# Reshaping a minibinder against a Fusobacteriaceae phosphoesterase

The starting design was a 92-residue minibinder that laid two helices across a largely helical face of a Fusobacteriaceae phosphoesterase. All structures and outcomes here are model predictions, untested by experiment.

Target sequence: MKILVISDSHGRSEYIIEAIEKEKPDLIISGGDYSEDAEEISFAFSDLPFEIVRGNCDFYDMKHRDELTLDILGKKIFITHGHLYGVKSTYGKIESQGEKIGADIVIFGHTHKPYLEKKSLVTLFNPGALMNKEYGLINIFQDSVDFIHKKI

Starting binder sequence: MEMEVRLSPESGEEMEELLRRALERLGGEDLYLEVRRRGDRYIFRVYPVRDEPSVFFSYRRFVRLMRRVARYLLRREGRDHGSVRFRFRRHQ

The predicted pose of the binder on its target:
């Protein structure tokens, strides 16, 4: 299963289209800022599932949630923008939350910095900022998960 | 609103396909999309069918999406901003 992971597009919605067309994913996850960017693009890609959370700039968005948890091929994925967990100062809080809920993978944004850290209980993954042409891929196989940082 | 864009036939057809899919979800019967081709230029026209706030919200969202799709395709073809023109017409 090929998952396209984006965050922090900040109005550069055309980069979402470019990443979708390049990667041909089975699923797209958006970490917000702006949740509207991903939602608007989803109207043109009706057969592609979008999972969208709100970022700190999306306070007017009454449709999407601040956090999501997905179960994909036996992997539990926790998705949040990260601003509620102080990710600009430390990853300790978001790591602890992922462990608390039994997540295998924690996806976050907010810092605009690509990040991957595989820990014993959870993997922390930030795709970077799509406004900076940064995005991520998560490939889930029966017995493994691959994390890839890419650029447009 | 009218957007005229210079695109290859492949990209012009792709744009129309993406926009018609979006129209079904975003505008339904509230928006009308017309697509014409003149040589290497595609003309996309979109109109709100009624003068209602909800229709204008869908219209503005669709116009914004239309611009994003065009920007993506122009980037993919290596074209500059001079390959797109916008016209706003007063229609009843």
């Amino acid at each position: 299963m090929k998952i396209l992971v984006i965050s922090d597009s900040h109005g550069r919605s055309e980069y979402i289209i470019e990443a979708i067309e390049k990667e041909k994913p089975d699923l797209i996850i958006s970490g917000g800022d702006y949740s509207e960017d991903a939602e608007e693009i989803s109207f043109a890609f009706s057969d592609l599932p979008f999972e969208i959370v709100r970022g700190n700039c999306d306070f007017y968005d009454m449709k999407h949630r601040d956090e999501l948890t997905l179960d994909i091929l036996g992997k539990k994925i926790f998705i949040t923008h990260g601003h509620l967990y102080g990710v600009k100062s430390t990853y300790g809080k978001i790591e602890s939350q992922g462990e608390k809920i039994g997540a295998d993978i924690v996806i976050f944004g907010h810092t605009h910095k690509p990040y991957l850290e595989k820990k014993s209980l959870v993997t922390l993954f930030n795709p970077g900022a799509l406004m900076n042409k940064e995005y991520g891929l998560i490939n889930i196989f029966q017995d493994s998960v691959d994390f890839i940082h890419k650029k447009i | 609103m009218e957007m005229e864009v210079r695109l290859s036939p492949e990209s012009g057809e792709e744009m129309e396909e993406l926009l018609r899919r979006a129209l079904e979800r975003l505008g339904g019967e509230d928006l009308y999309l017309e697509v014409r081709r003149r040589g290497d230029r595609y003309i996309f026209r979109v109109y709100p069918v009624r003068d209602e706030p909800s229709v204008f919200f869908s219209y503005r969202r669709f116009v914004r999406l239309m611009r994003r799709v065009a920007r993506y395709l122009l980037r993919r073809e290596g074209r500059d901003h001079g390959s797109v023109r916008f016209r706003f017409r007063r229609h009843q």

The binder's first helix rested Leu18, Ala22, Arg25 and Leu26 on the target's stretch from Ser42 to Phe45. Its second helix brought arginines 61, 64, 68, 71 and 75 up to target glutamates, while its Leu65 met target Ile41 and its Tyr72 lay across target Ile17, Glu18 and Glu21.

## Round 1

The first swaps were p.Arg21Asn/p.Glu77Asp. Binder Arg21 only grazed target Phe43, Ala44 and Ser46, and binder Glu77 had no lasting partner. As a result of the pair, predicted affinity was gained, and this became the current lead.

Asn21 settled against target Ala44 and hydrogen-bonded to its backbone, while binder Arg76 picked up a salt bridge to target Glu21. Asp77 stayed clear of the target. A short amide suits exposed backbone, though neither swap was tried alone.

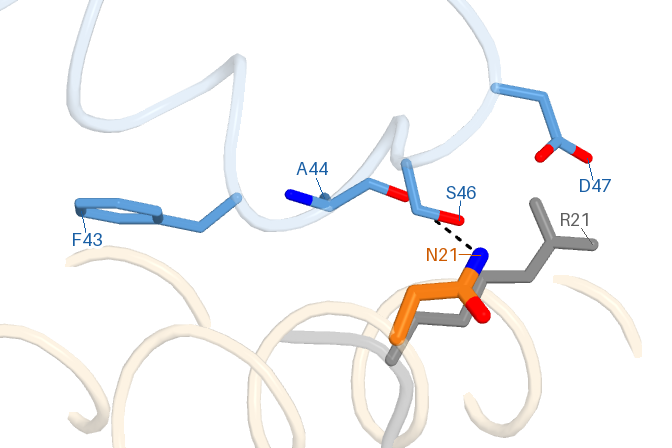
The p.Arg21Asn swap beside target Phe43, Ala44, Ser46 and Asp47, with the old side chain gray, the new one orange and target residues blue. The close-ups each come from a single predicted structure, whose polar contacts are dashed; the text counts only contacts that most of the models share.

## Round 2

Next came p.Glu14Arg, at a binder glutamate lying close to target Glu21. With this swap, engagement was predicted to be greatly enhanced, and it was carried forward.

Arg14 formed a salt bridge with Glu21, despite the nearby target Lys24. Binder Ala22 and Leu65 also closed onto target Ala44, and binder Val69 onto target Ile17. Turning repulsion into attraction probably let both helices sit more snugly.

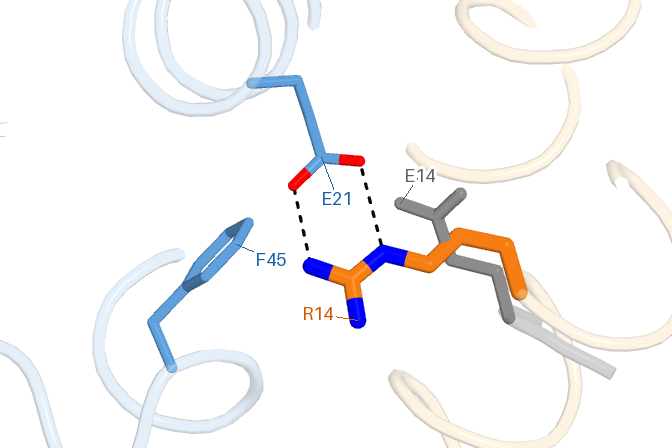
The p.Glu14Arg swap with target Glu21 and Phe45.

## Round 3

In p.Arg64Gln/p.Tyr72Leu, the binder's arginine had bridged target Glu36 and Glu40, and its tyrosine had covered target Ile17, Glu18 and Glu21. With both in place, modelled binding was far weaker than for the current lead, which was kept.

No reliable bound arrangement emerged. A charge and a broad ring had gone together, so this round alone could not apportion the loss.

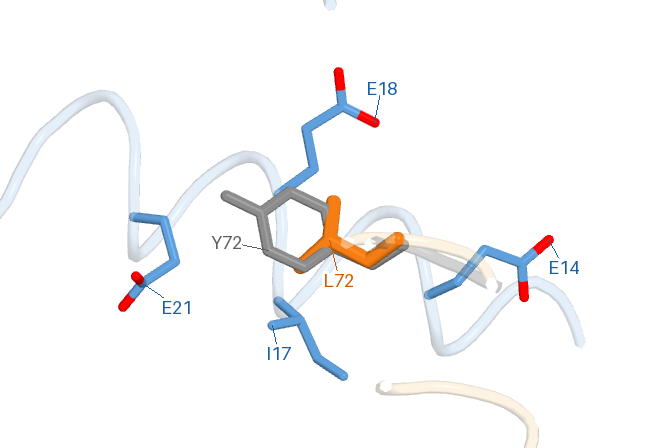
The p.Tyr72Leu swap with target Glu14, Ile17, Glu18 and Glu21.

## Round 4

The pair p.Leu26Tyr/p.Leu65Tyr replaced binder leucines that touched target Phe43 and target Ile41 and Ala44, respectively. Predicted affinity was lost as a result, and the pair was dropped.

Tyr26 reached target Glu40 as well as Phe43, but Tyr65 kept only Ile41. Binder Leu18 lost its packing on target Ala44, and Asn21 its hydrogen bond there, suggesting that the added bulk pushed the first helix away.

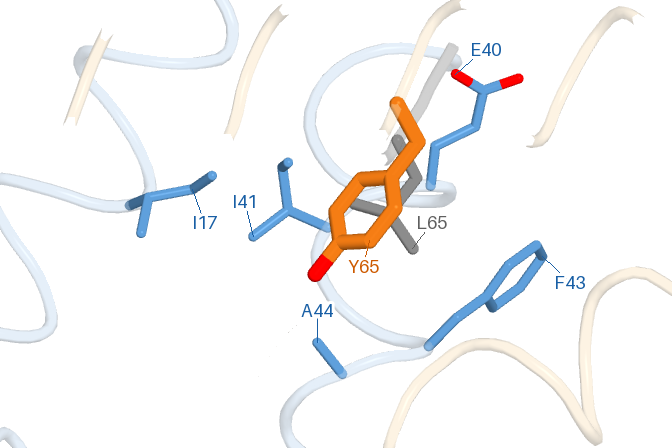
The p.Leu65Tyr swap with target Ile17, Glu40, Ile41, Phe43 and Ala44.

## Round 5

With p.Leu26Ser/p.Tyr72Arg, the swaps fell on the binder's leucine against target Phe43 and its ring over target Ile17, Glu18 and Glu21. Engagement was expected to be severely impaired, so the current lead stood.

The variant could not be placed on the target with confidence. Arginine might seem a natural partner for those glutamates, but both swaps gave up nonpolar surface, a plausible cost.

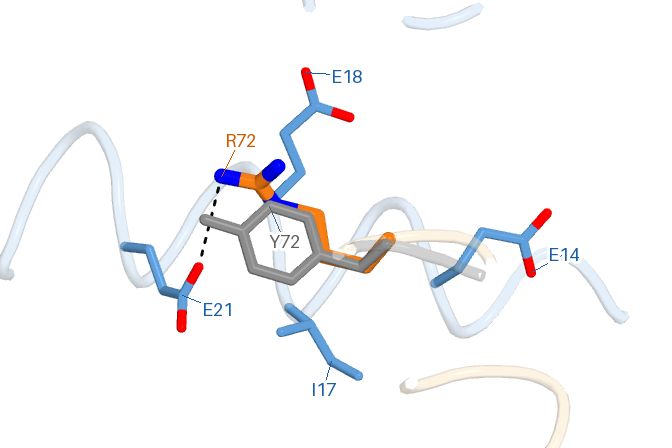
The p.Tyr72Arg swap with target Glu14, Ile17, Glu18 and Glu21.

## Round 6

The single swap p.Arg64Lys altered the binder's bridge to target Glu36 and Glu40. With lysine in place, computed binding was about the same as for the current lead, which stayed.

Lys64 still lay against Glu40 and paired with its charge, but missed Glu36. That second partner was apparently dispensable.

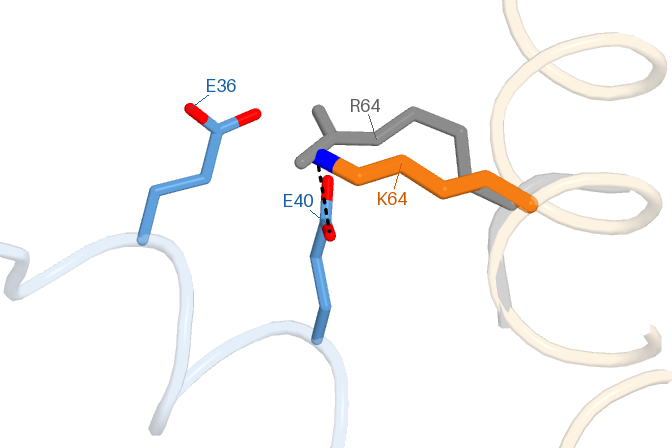
The p.Arg64Lys swap with target Glu36 and Glu40.

## Round 7

In p.Arg64Thr/p.Arg68Leu, binder Arg64 was joined by Arg68, which hydrogen-bonded to target Ser13 and the Gly11 backbone and paired with target Glu14. As a result of these swaps, predicted affinity fell, and they were set aside.

Thr64 hardly reached target Glu40, and Leu68 simply leaned on Ser13. Binder Ala22 and Val69 slipped off target Ala44 and Ile17, respectively. Removing both charges from an acidic face may have loosened the fit, but their shares could not be separated.

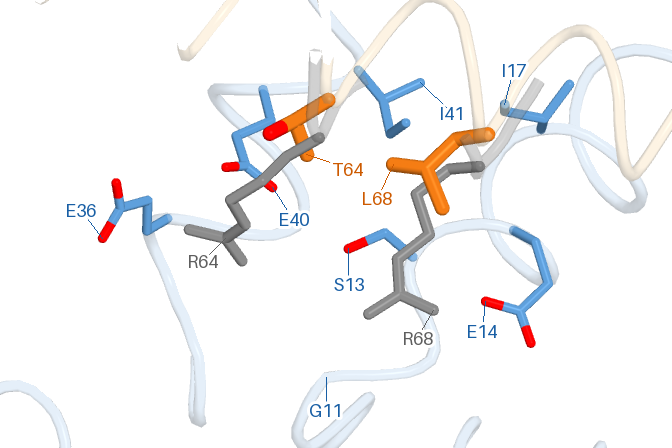
The p.Arg64Thr/p.Arg68Leu swaps with target Gly11, Ser13, Glu14, Ile17, Glu36, Glu40 and Ile41.

## Round 8

The swaps were p.Arg25Lys/p.Arg71Met. Binder Arg25 hydrogen-bonded to the target's Ser42 backbone and touched Phe43 and Ser46; binder Arg71 paired with target Glu14, close to target Arg12. Engagement was predicted to be preserved, and the current lead was retained.

Both replacements kept the packing and shed the polar bonds, which perhaps mattered little. Methionine also removed a positive charge near Arg12, possibly offsetting the lost bridge.

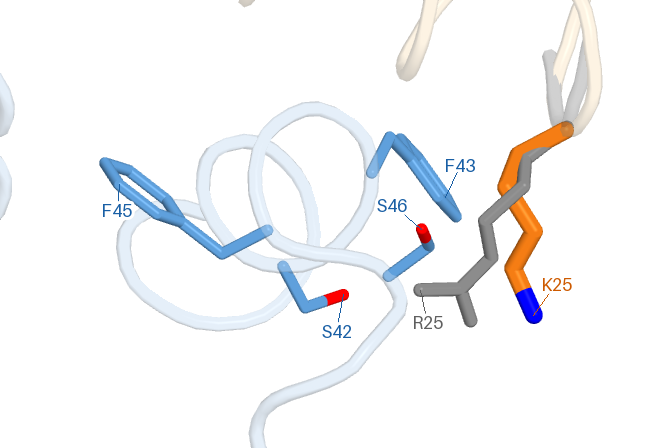
The p.Arg25Lys swap with target Ser42, Phe43, Phe45 and Ser46.

## Round 9

The swap p.Arg14Asn revisited the binder arginine paired with target Glu21. With asparagine in place, modelled binding was weaker than for the current lead, so arginine stayed.

Asn14 scarcely met Glu21, and binder Arg76 lost its bridge to the same residue. Taken with round 2, this suggested that a long, positive side chain contributed more than mere relief from repulsion.

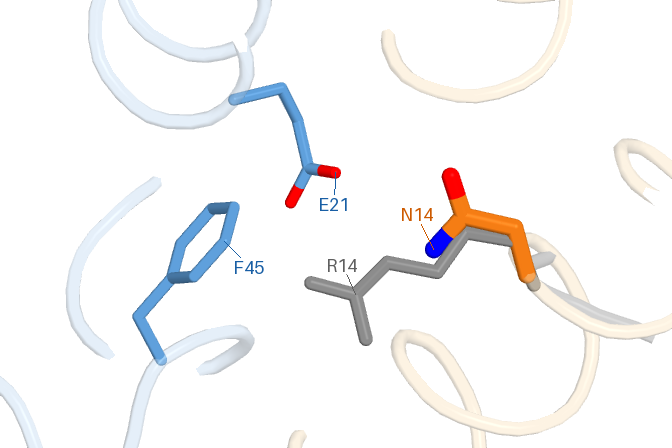
The p.Arg14Asn swap with target Glu21 and Phe45.

## Round 10

Then came p.Arg25His/p.Leu65Val, changing the binder's hydrogen bond donor to target Ser42 and its leucine on target Ile41 and Ala44. As a result, predicted affinity was neither gained nor lost, and neither swap was adopted.

His25 kept the packing and bonded to the backbone of target Phe43 instead, while Val65 traded its old neighbours for target Glu40. Both sites seemed able to find substitute contacts.

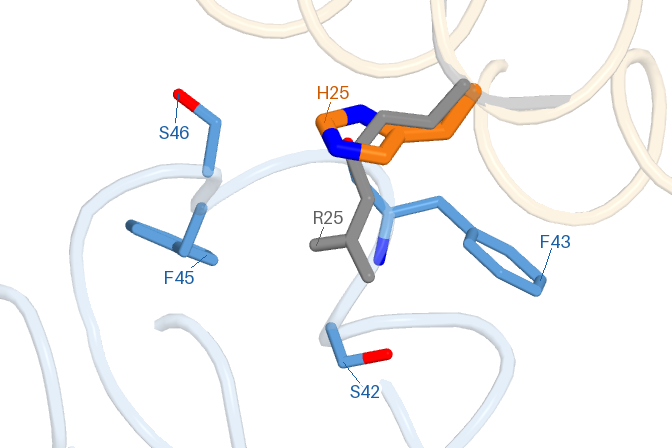
The p.Arg25His swap with target Ser42, Phe43, Phe45 and Ser46.

## Round 11

The swap p.Val69Ala shortened a binder side chain resting on target Ile17. Engagement was expected to hold steady, and the current lead was unchanged.

Ala69 only brushed Ile17. The valine's contact was probably minor, perhaps because binder Tyr72 covered the same residue.

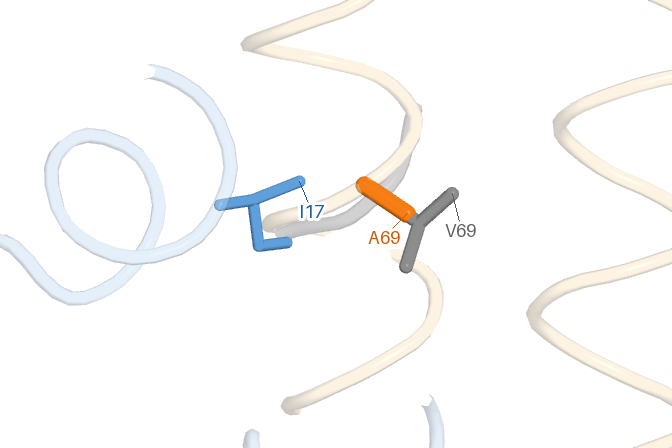
The p.Val69Ala swap with target Ile17.

## Round 12

Here p.Tyr72Leu was tried alone, at the binder ring spanning target Ile17, Glu18 and Glu21. With leucine in place, predicted binding was far weaker than for the current lead, and tyrosine was kept.

Leu72 touched Ile17 and Glu18 but fell short of Glu21, and binder Ala22 and Val69 lost packing too. The tyrosine's reach appeared to help seat the whole interface, and its removal could explain much of round 3.

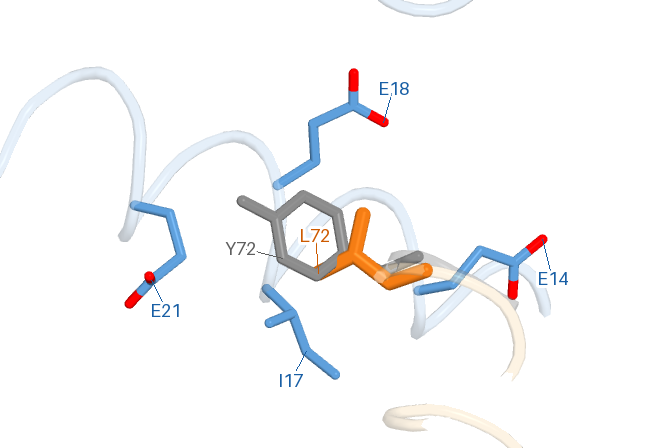
The p.Tyr72Leu swap with target Glu14, Ile17, Glu18 and Glu21.

## Round 13

The pair p.Leu18Phe/p.Leu65Lys replaced binder leucines touching target Ala44, the first also meeting Phe45 and the second Ile41. As a result, predicted affinity dropped sharply, and the pair was discarded.

The complex had no dependable geometry. A bulkier ring may have crowded this nonpolar patch, or a buried charge may have been too costly.

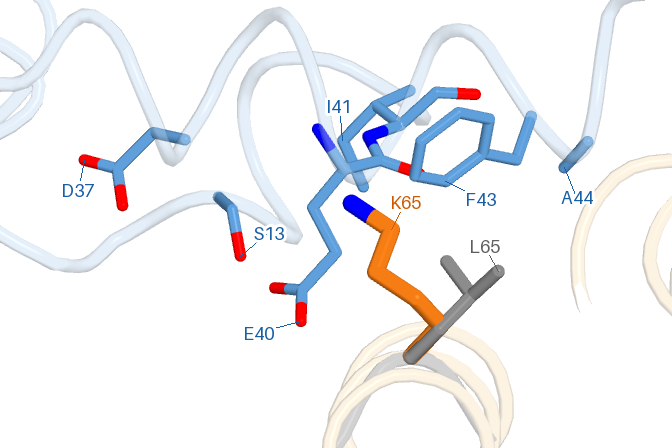
The p.Leu65Lys swap, with the variant laid onto the earlier design's pose, beside target Ser13, Asp37, Glu40, Ile41, Phe43 and Ala44.

## Round 14

In p.Leu26Gln/p.Tyr72Phe, the binder positions were again those facing target Phe43 and target Ile17, Glu18 and Glu21. Engagement was predicted to be badly impaired, leaving the current lead in place.

Both new residues kept their predecessors' partners, yet binder Arg61 lost its bridge to target Glu39, and Leu65 left target Ile41 and Ala44. The local contacts did not explain so large a drop; the missing hydroxyl or the polar glutamine could each have contributed.

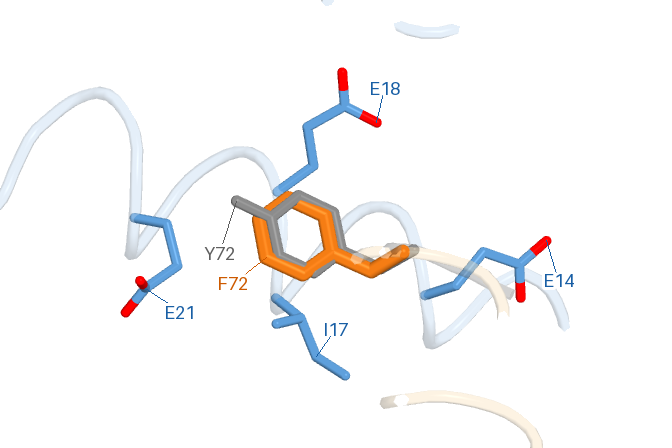
The p.Tyr72Phe swap with target Glu14, Ile17, Glu18 and Glu21.

## Round 15

The swaps p.Leu65Val/p.Arg68Ala shortened the binder's leucine on target Ile41 and Ala44 and its arginine bonded to target Gly11, Ser13 and Glu14. With both in place, computed binding was stronger than for the current lead, and this variant took over.

Val65 packed against target Glu40, as binder Arg61 now did, and Ala68 sat on Ser13. The gain came despite losing Arg68's polar bonds and binder Arg76's bridge to target Glu21. Binder Arg14 and Arg71 no longer lay near target Lys24 and Arg12, so smaller side chains may have allowed a better seating. Neither swap was tested alone.

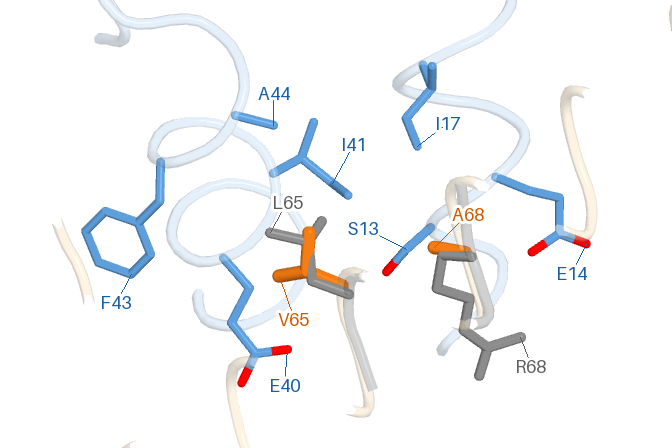
The p.Leu65Val/p.Arg68Ala swaps with target Ser13, Glu14, Ile17, Glu40, Ile41, Phe43 and Ala44.

## Round 16

The pair p.Val46Ile/p.Phe57Arg lay in the binder's third strand and second helix, neither in sustained contact with the target. Predicted affinity neither rose nor fell as a result, and the current lead remained.

The replacements found no partners either, so the added charge presumably had nothing to pair with.

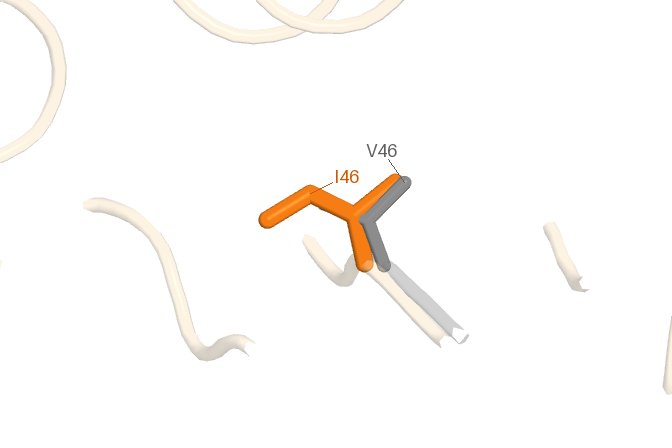
The p.Val46Ile swap, with no target residue close enough to draw.

## Round 17

Next door, p.Tyr47Glu/p.Phe56Arg replaced two binder aromatics that also lacked regular target contacts. Engagement was expected to be preserved, and the swaps were not taken up.

Both charged side chains remained outside the interface, which probably explained the indifference.

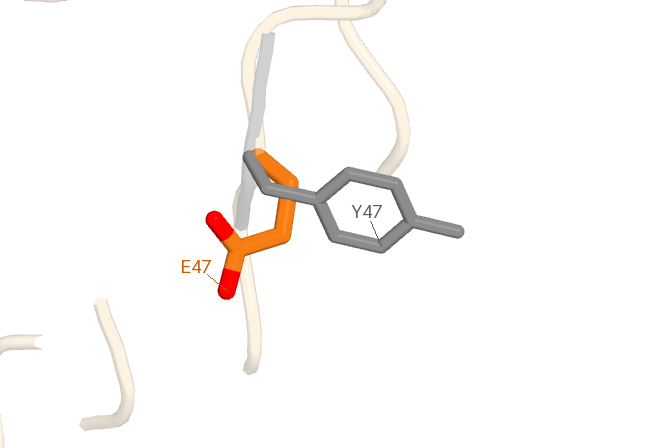
The p.Tyr47Glu swap, with no target residue close enough to draw.

## Round 18

The swap p.Glu29Pro changed a binder loop residue with no consistent target partner. With proline in place, modelled binding roughly matched that of the current lead, which was kept.

Pro29 also stayed off the target, and the loop seemingly tolerated its restricted backbone.

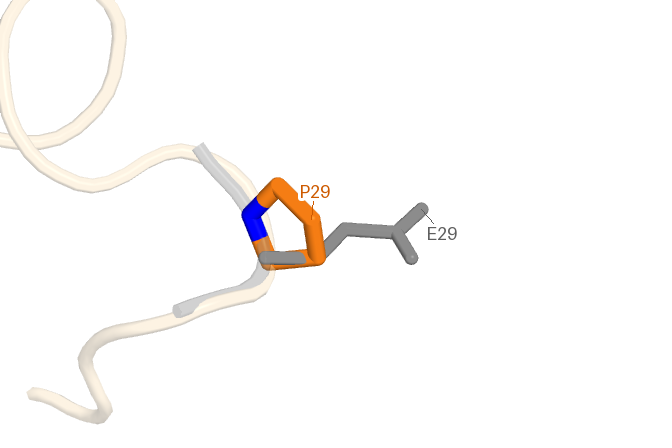
The p.Glu29Pro swap, with no target residue close enough to draw.

## The best design and what the target wants

The best design came from round 15 and carried p.Glu14Arg/p.Arg21Asn/p.Leu65Val/p.Arg68Ala/p.Glu77Asp. It was predicted to bind far better than the starting design, with a confidently modelled interface.

Final binder sequence: MEMEVRLSPESGERMEELLRNALERLGGEDLYLEVRRRGDRYIFRVYPVRDEPSVFFSYRRFVRVMRAVARYLLRRDGRDHGSVRFRFRRHQ

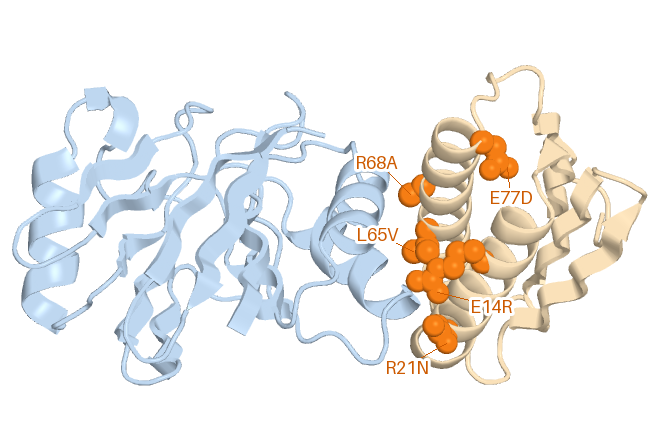
The whole final complex, with the target pale blue, the binder pale orange and side chains that differ from the start as orange spheres.

The predictions favor a binder that meets this target's glutamates with positive charge and fits closely over its nonpolar patch. The clearest preferences were arginine at binder position 14, facing target Glu21, and tyrosine at 72, spanning target Ile17, Glu18 and Glu21. Binder Arg61, Arg64, Arg71 and Arg75 supplied further salt bridges, although lysine served at 64 and a variant with methionine at 71 held up.

Around target Phe43, Ala44 and Phe45, the favored design kept binder Leu18, Ala22 and Leu26, with Asn21 and Ala22 hydrogen-bonding to the target backbone. Small side chains at binder positions 65 and 68 did well together, 25 and 69 were forgiving, and swaps away from the interface offered no gain by themselves.

The models argue against an acidic or short neutral residue at binder position 14, and against replacing Tyr72. On the weaker evidence of paired swaps, they also discourage aromatic bulk at 18, 26 or 65, polar residues at 26, lysine at 65, and removing the charge at 64.